The target was a protein from Hymenobacter, annotated as containing a phenylalanine-tRNA ligase class II N-terminal domain. Its site combined a loop near the start of the chain with neighboring helical surfaces, and the binder was a 76-residue minibinder.

Target sequence: MTVPTFDFSALDTKAACDEALTPARALLKDLTNRDINLDYRGDKAETRADNAKNTLIGVQSRLDGVNDQLADLPAGTSRRRLELEAEQARLVAQQKELALRGASGAAQALAELAEVRTEAELEVVTAFVTQLEAHRETRTA

Starting binder: DDDDDEAVDAFPAMSDPALKAFLAAFLGENLVFIVRQLASRFARRARRRGEEGEADESFISRLMKLAQEIVKKRKK

Modelled complex:
């Protein structure tokens, strides 16, 4: 599996790198804590399945609205499209998680999906911090 | 918990050039990922904080504007 790569050309001084590292390290800590909590909560998947059915209708309605707005936008990339695609991705992930919780055999699969998703996010931010720290050390200013 | 609040304050305090430089490091779909993560985190915090959450909502607006600028620059 390929480690994510980044373009740090805009972060060309130690001070600029530090300005990015502070918030990036905070995000890494948040994601690390979330990963630990998902391991703990794997045993509670059945309780979440019942709650997921009740919530799914609301998520489906919001996703329908986002899809309608995306269909109305011009082709190509824009600020509005980026915002809608980010919301769409969040809602699709939520919908899939909720649908899996509603299935009688889905508890383990849902927990595994949440762990895989959190691990992928953690991998990206870990690589960012690690590579930015290395980039920082190459800066003379 | 207190550590989380201190670190999260660093994002809203970033200048637009610094925030843009941070976002510009994320290539391709990783830009969508980081924008989604930050927007979700700060939208949730703004909801919890009431009037104090105005800075978080302003940060989200800045985040979206700067991300669009990066995407537009990447188009030919």
């Amino acid at each position: 599996m390929t480690v994510p790569t980044f373009d740090f050309s805009a972060l060309d001084t130690k001070a600029a790198c530090d300005e990015a590292l502070t918030p990036a390290r905070a995000l890494l800590k948040d994601l690390t804590n979330r990963d630990i909590n998902l391991d703990y909560r794997g045993d509670k998947a059945e309780t979440r399945a019942d709650n997921a059915k009740n919530t799914l209708i609301g998520v489906q309605s919001r996703l329908d609205g986002v899809n309608d707005q995306l269909a109305d936008l011009p082709a190509g990339t824009s600020r509005r499209r980026l915002e809608l695609e980010a919301e769409q991705a969040r809602l699709v992930a939520q919908q899939k998680e909720l649908a899996l919780r509603g299935a009688s055999g889905a508890a383990q699969a849902l927990a595994e999906l949440a762990e895989v998703r959190t691990e992928a996010e953690l991998e990206v931010v870990t690589a960012f911090v690690t590579q930015l720290e290395a980039h920082r050390e190459t800066r003379t200013a | 918990d207190d550590d989380d609040d201190e670190a999260v304050d660093a994002f809203p305090a970033m200048s637009d050039p610094a925030l843009k430089a941070f976002l510009a490091a994320f290539l391709g779909e990783n830009l969508v990922f980081i924008v989604r993560q930050l927007a979700s985190r700060f939208a949730r915090r703004a909801r919890r904080r009431g009037e104090e959450g105005e800075a978080d909502e302003s940060f989200i607006s800045r985040l979206m504007k700067l991300a669009q600028e990066i995407v537009k620059k990447r188009k030919k």

On the target, the loop contributed T5, F6, D7 and F8, and the helices offered nonpolar surface at A20, P23, A26, L27, V124 and F128, with charged D30 and E121 alongside. All structures and binding changes described here came from computational prediction, and none was measured in the lab. Each mutant was built on the best design so far, the incumbent, and compared with it.

## Mutant 1: R49->E

The mutation was R49->E, and the resulting binder was predicted to be about as tight as the incumbent. This position in the binder's third helix made no consistent contact with the target as arginine or glutamate, which probably explained why reversing its charge mattered so little.

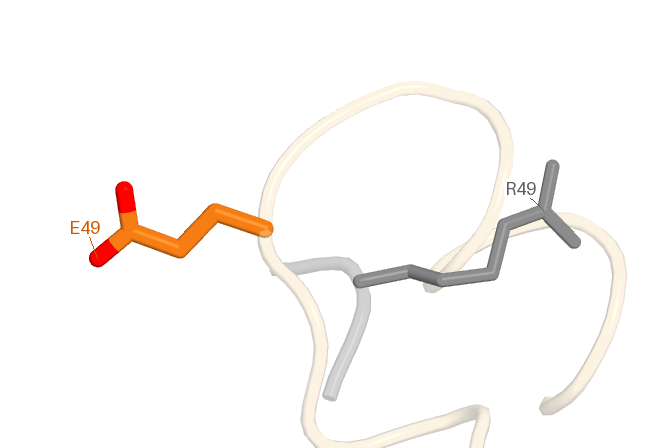
R49->E, with no target residue near enough to draw; close-ups show old side chains in gray, new ones in orange and target residues in blue. Throughout, dashed lines are the polar contacts of just the one model drawn; only those that persist from model to model count as bonds in the text.

## Mutant 2: N30->L

Variant N30->L behaved in the prediction as a severely compromised binder. Binder N30, in the third helix, had only grazed target P4 and V124, yet with leucine there was no reliable bound arrangement. Such light contacts did not explain the size of the loss, though the position may have needed a small or polar side chain.

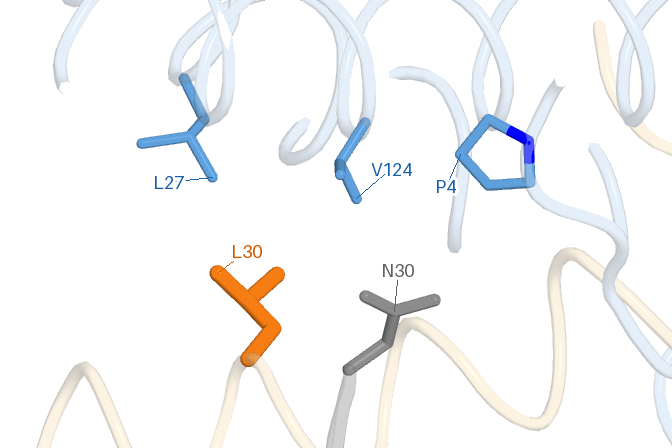
N30->L laid onto the incumbent's pose, with target P4, L27 and V124.

## Mutant 3: A25->S + L27->Q + R41->D

With A25->S + L27->Q + R41->D, the predicted association deteriorated sharply, and the binder could not be placed with confidence. Binder A25, in the second helix, had lain against target F8 and F128 and formed a backbone hydrogen bond with target D7. The binder's loop residue L27 had covered target T5, F6 and D7, while its R41, in the third helix, had paired with target D30. The mutant made two nonpolar contacts polar and put an acid opposite an acid, but the damage could not be assigned to any one change.

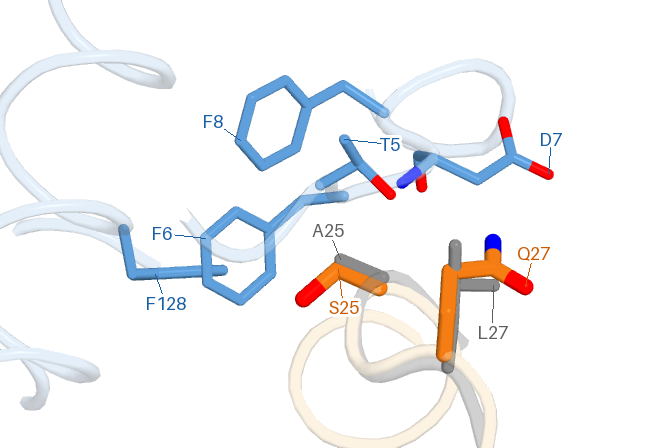
A25->S and L27->Q, with target T5, F6, D7, F8 and F128.

## Mutant 4: Q37->M

The computed effect of Q37->M on binding was strongly favorable. Glutamine at this third-helix position had rested against target E121. Methionine kept that contact and also reached target L27, and the binder shifted so that its R41 met the same leucine. A flexible, nonpolar side chain probably suited this surface better than an amide, which is costly to bury without hydrogen-bond partners. This mutant became the incumbent.

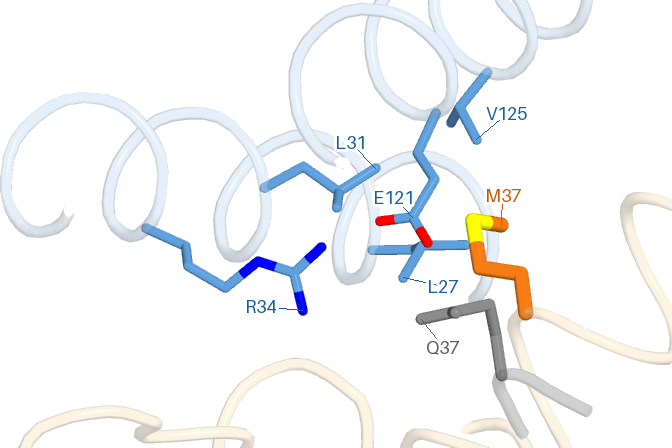
Q37->M, with target L27, L31, R34, E121 and V125.

## Mutant 5: A24->D

Against the incumbent, A24->D was predicted to leave binding essentially unchanged. Binder A24, in the second helix, had just brushed target D7, and aspartate brushed both D7 and target A10. Elsewhere, binder E6 gained contact with target A26. Position 24 seemed peripheral enough to accept a charge, and alanine was kept.

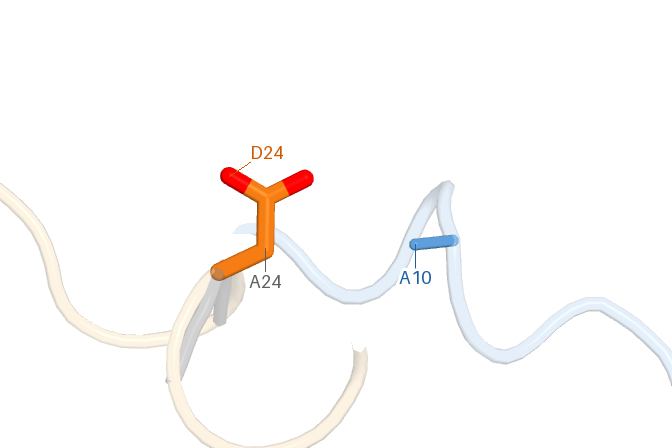
A24->D, with target A10.

## Mutant 6: D5->A + E29->V + R41->N

The combination D5->A + E29->V + R41->N gave a binder predicted to be far looser than the incumbent, with no dependable placement on the target. Binder D5, in the opening loop, had sat near the like-charged target D30, and binder E29, in the third helix, had no lasting contact. Binder R41 had touched target L27 and formed a salt bridge with D30, although it also lay near the positive target R34. Asparagine lacked arginine's reach and charge, but its part could not be separated from those of the other mutations.

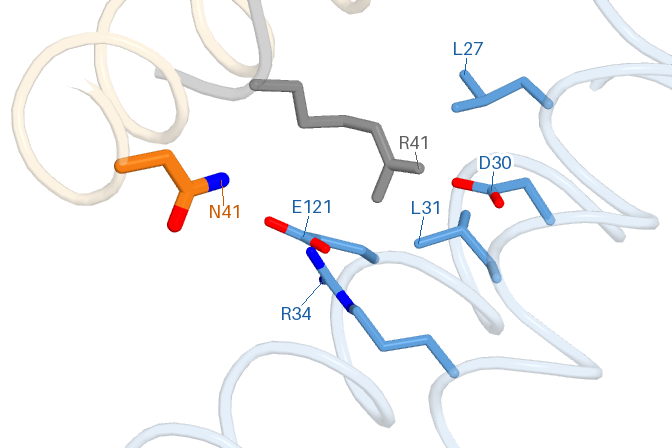
R41->N laid onto the incumbent's pose, with target L27, D30, L31, R34 and E121.

## Mutant 7: M14->S

Variant M14->S was modelled as a much weaker binder, for which no convincing complex emerged. Binder M14, in the loop after the first helix, had packed against target P23. A proline ring offers a nonpolar face that methionine can cover, and serine was probably too short and polar to do the same.

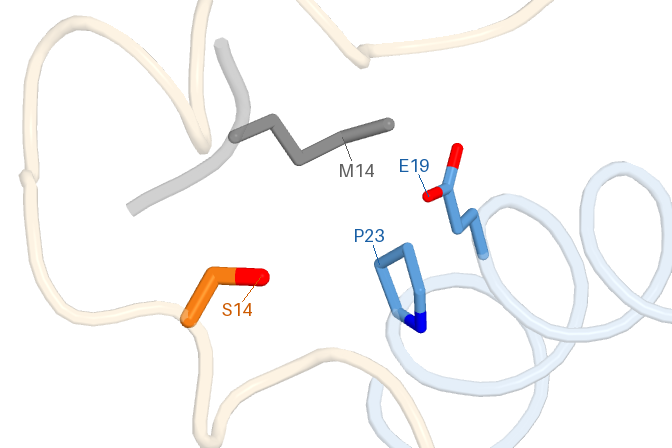
M14->S laid onto the incumbent's pose, with target E19 and P23.

## Mutant 8: N30->M

With N30->M, the modelled association fell steeply and the binding arrangement became uncertain. In this incumbent, binder N30 had only skimmed target P4 and T5. Flexible methionine fared as badly as branched leucine had, suggesting that added bulk or loss of the amide was the problem, although the contacts did not settle which.

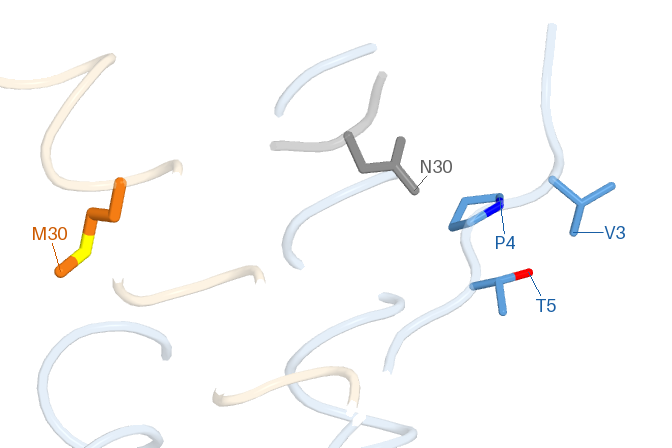
N30->M laid onto the incumbent's pose, with target V3, P4 and T5.

## Mutant 9: D2->P

The predicted effect of D2->P on binding was neutral. Neither residue engaged the target steadily from this spot at the start of the binder. A chain end could presumably absorb both the lost charge and proline's backbone restriction.

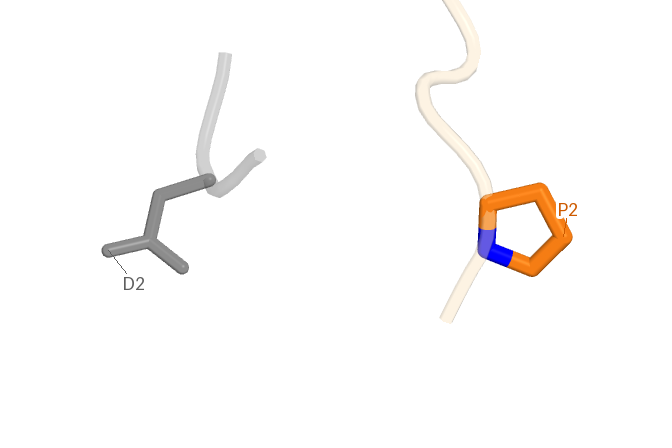
D2->P, with no target residue near enough to draw.

## Mutant 10: D4->W

Relative to the incumbent, D4->W was expected to leave binding about the same. Binder D4, in the opening loop, had scarcely reached target D30, whereas tryptophan lay against target P23, A26 and L27. The binder also adopted a different pose, so the new packing may have replaced existing interactions instead of adding to them. Aspartate stayed.

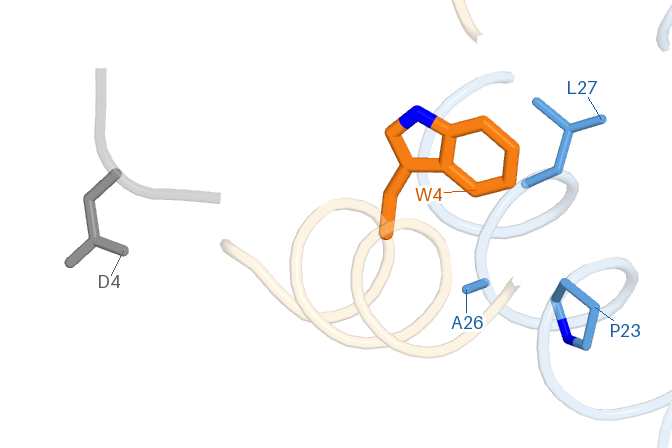
D4->W, with the old binder laid onto the new pose and target P23, A26 and L27 shown.

## Mutant 11: D5->E + L27->F + E29->Q

The mutations were D5->E + L27->F + E29->Q, and the result was a predicted looser binder than the incumbent. Binder L27 had spanned target T5, F6 and D7, but phenylalanine retained only D7, and binder R41 lost its contact with target L27. The new E5 no longer sat close to target D30, and position 29 remained out of steady contact. A rigid ring may have fitted the target's loop poorly, though it was not tested alone.

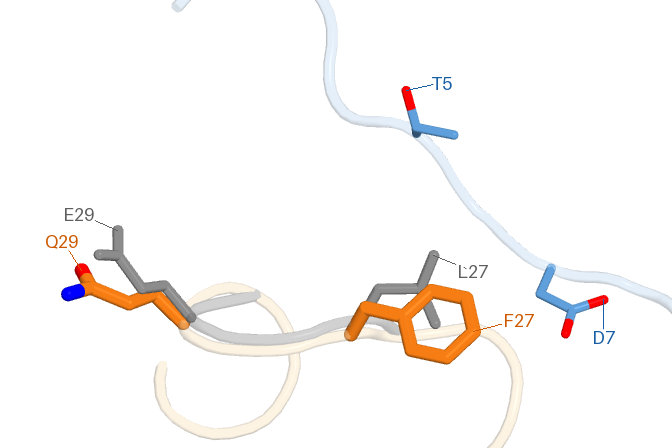
L27->F and E29->Q, with the old binder laid onto the new pose and target T5 and D7 shown.

## Mutant 12: A25->I

Variant A25->I behaved computationally as a badly compromised binder, with no trustworthy pose. Binder A25 had nestled against target F8, close enough for its backbone to hydrogen-bond with that of target D7. Isoleucine was also nonpolar but larger and branched, so it probably crowded this close approach of the two chains.

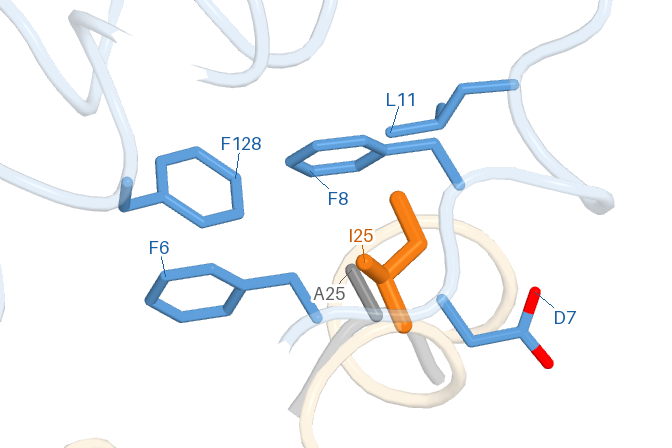
A25->I laid onto the incumbent's pose, with target F6, D7, F8, L11 and F128.

## Mutant 13: A7->V + V8->A + F33->M

With A7->V + V8->A + F33->M, the predicted association improved. In the binder's first helix, A7 had touched target A26, and valine extended this to target L27 and D30, while shortening binder V8 removed a faint contact with D30. In the third helix, M33 kept the phenylalanine's contacts with target E121 and V124 but gave up A120.

Elsewhere, binder A25 gained packing on target F128 and binder N30 on target V124, while binder R41 left target L27. The helices may have settled more snugly, but the gain belonged to the mutations as a set. All three were carried forward in the new incumbent.

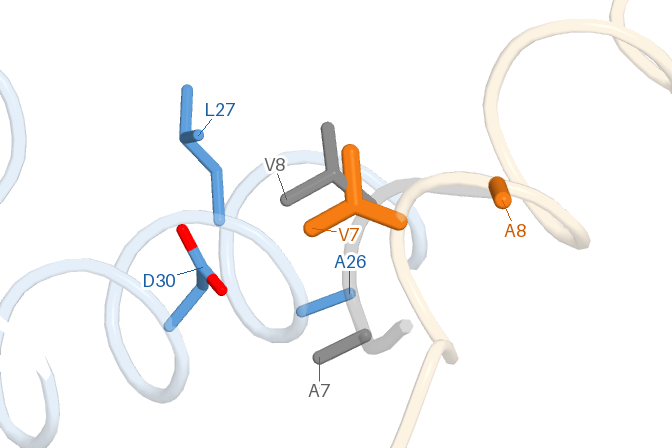
A7->V and V8->A, with target A26, L27 and D30.

## Mutant 14: D4->S + A10->K + R41->I

The modelled effect of D4->S + A10->K + R41->I was neutral, and the incumbent stood. Binder D4 had by now formed a salt bridge with target K29, and binder R41 still had its own with target D30. Both disappeared, leaving S4 lightly touching D30 and I41 grazing target L27, D30 and R34. In the first helix, K10 kept alanine's contact with target P23 and added T22. Either the salt bridges contributed little, as is common near solvent, or the other changes offset their loss.

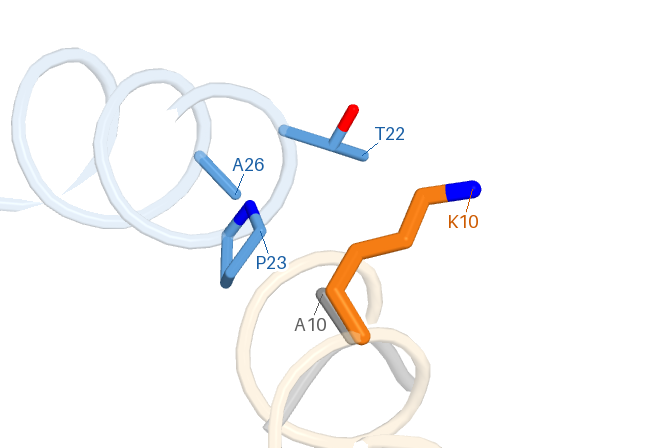
A10->K, with target T22, P23 and A26.

## Mutant 15: I34->L

Against the incumbent, I34->L was predicted to make no real difference. Both isomers only brushed target L27 from the binder's third helix. Binder F22 gained target A24 while binder A21 lost target L11, consistent with a small adjustment of little net value. Isoleucine was retained.

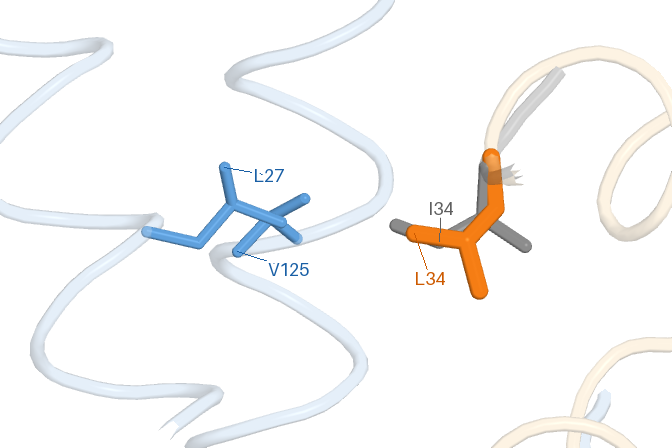
I34->L, with target L27 and V125.

## Mutant 16: D4->S + L27->P + R41->I

The combination D4->S + L27->P + R41->I produced a binder computed to be about as tight as the incumbent, and it was not adopted. The salt bridges from binder D4 and R41 were again lost. This time S4 hydrogen-bonded to target D30, while I41 again made only glancing contacts. Proline at binder position 27 kept target F6 but released T5 and D7. Binder N30 gained target P4, and binder F22 lost target A20. Keeping F6 covered, which phenylalanine had not done, may have helped, as may the new hydrogen bonding.

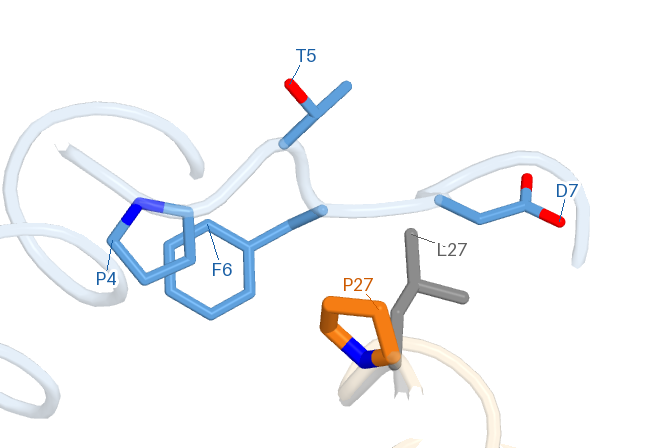
L27->P, with target P4, T5, F6 and D7.

## The final design and the target's preferences

The best design was mutant 13, which carried A7->V + V8->A + F33->M + Q37->M. It was predicted to bind far better than the starting design, with a confidently modelled interface.

Final binder: DDDDDEVADAFPAMSDPALKAFLAAFLGENLVMIVRMLASRFARRARRRGEEGEADESFISRLMKLAQEIVKKRKK

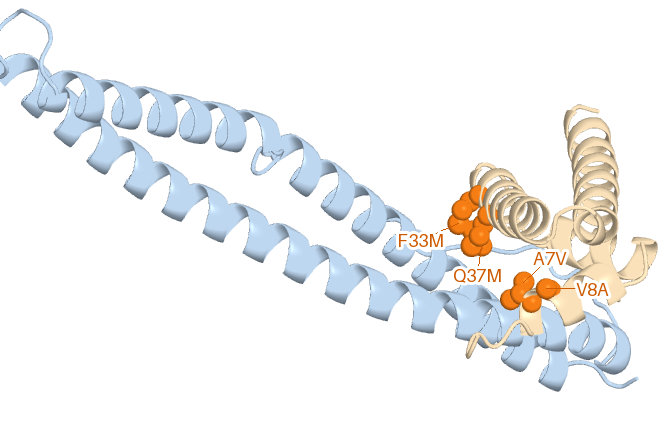
The final complex, with the target pale blue, the binder pale orange and side chains that differ from the start as orange spheres.

The predictions favored closely fitted nonpolar packing. Methionine at binder position 37, against target L27, L31 and E121, was the only gain traced to a single mutation. Binder V7 against target A26, L27 and D30, and M33 against target E121 and V124, were favored as a group with A8. Target P23 appeared to need the long nonpolar side chain of binder M14, and was also covered by binder A10 and F11. Binder F22 and F26 packed on target F128, but were never varied.

Along the target's loop, the predictions favored a small alanine at binder position 25, with its backbone bond to target D7, and asparagine at position 30. Leucine suited binder position 27, where proline was tolerated in one combination. Charge seemed less decisive: binder positions 2, 4, 24 and 49 accepted changes, and R41 could give way to isoleucine alongside other mutations. The changes to avoid were serine at 14, isoleucine at 25 and leucine or methionine at 30. Serine at 25, glutamine or phenylalanine at 27, and aspartate or asparagine at 41 remained suspect, having appeared only in combinations predicted to bind worse.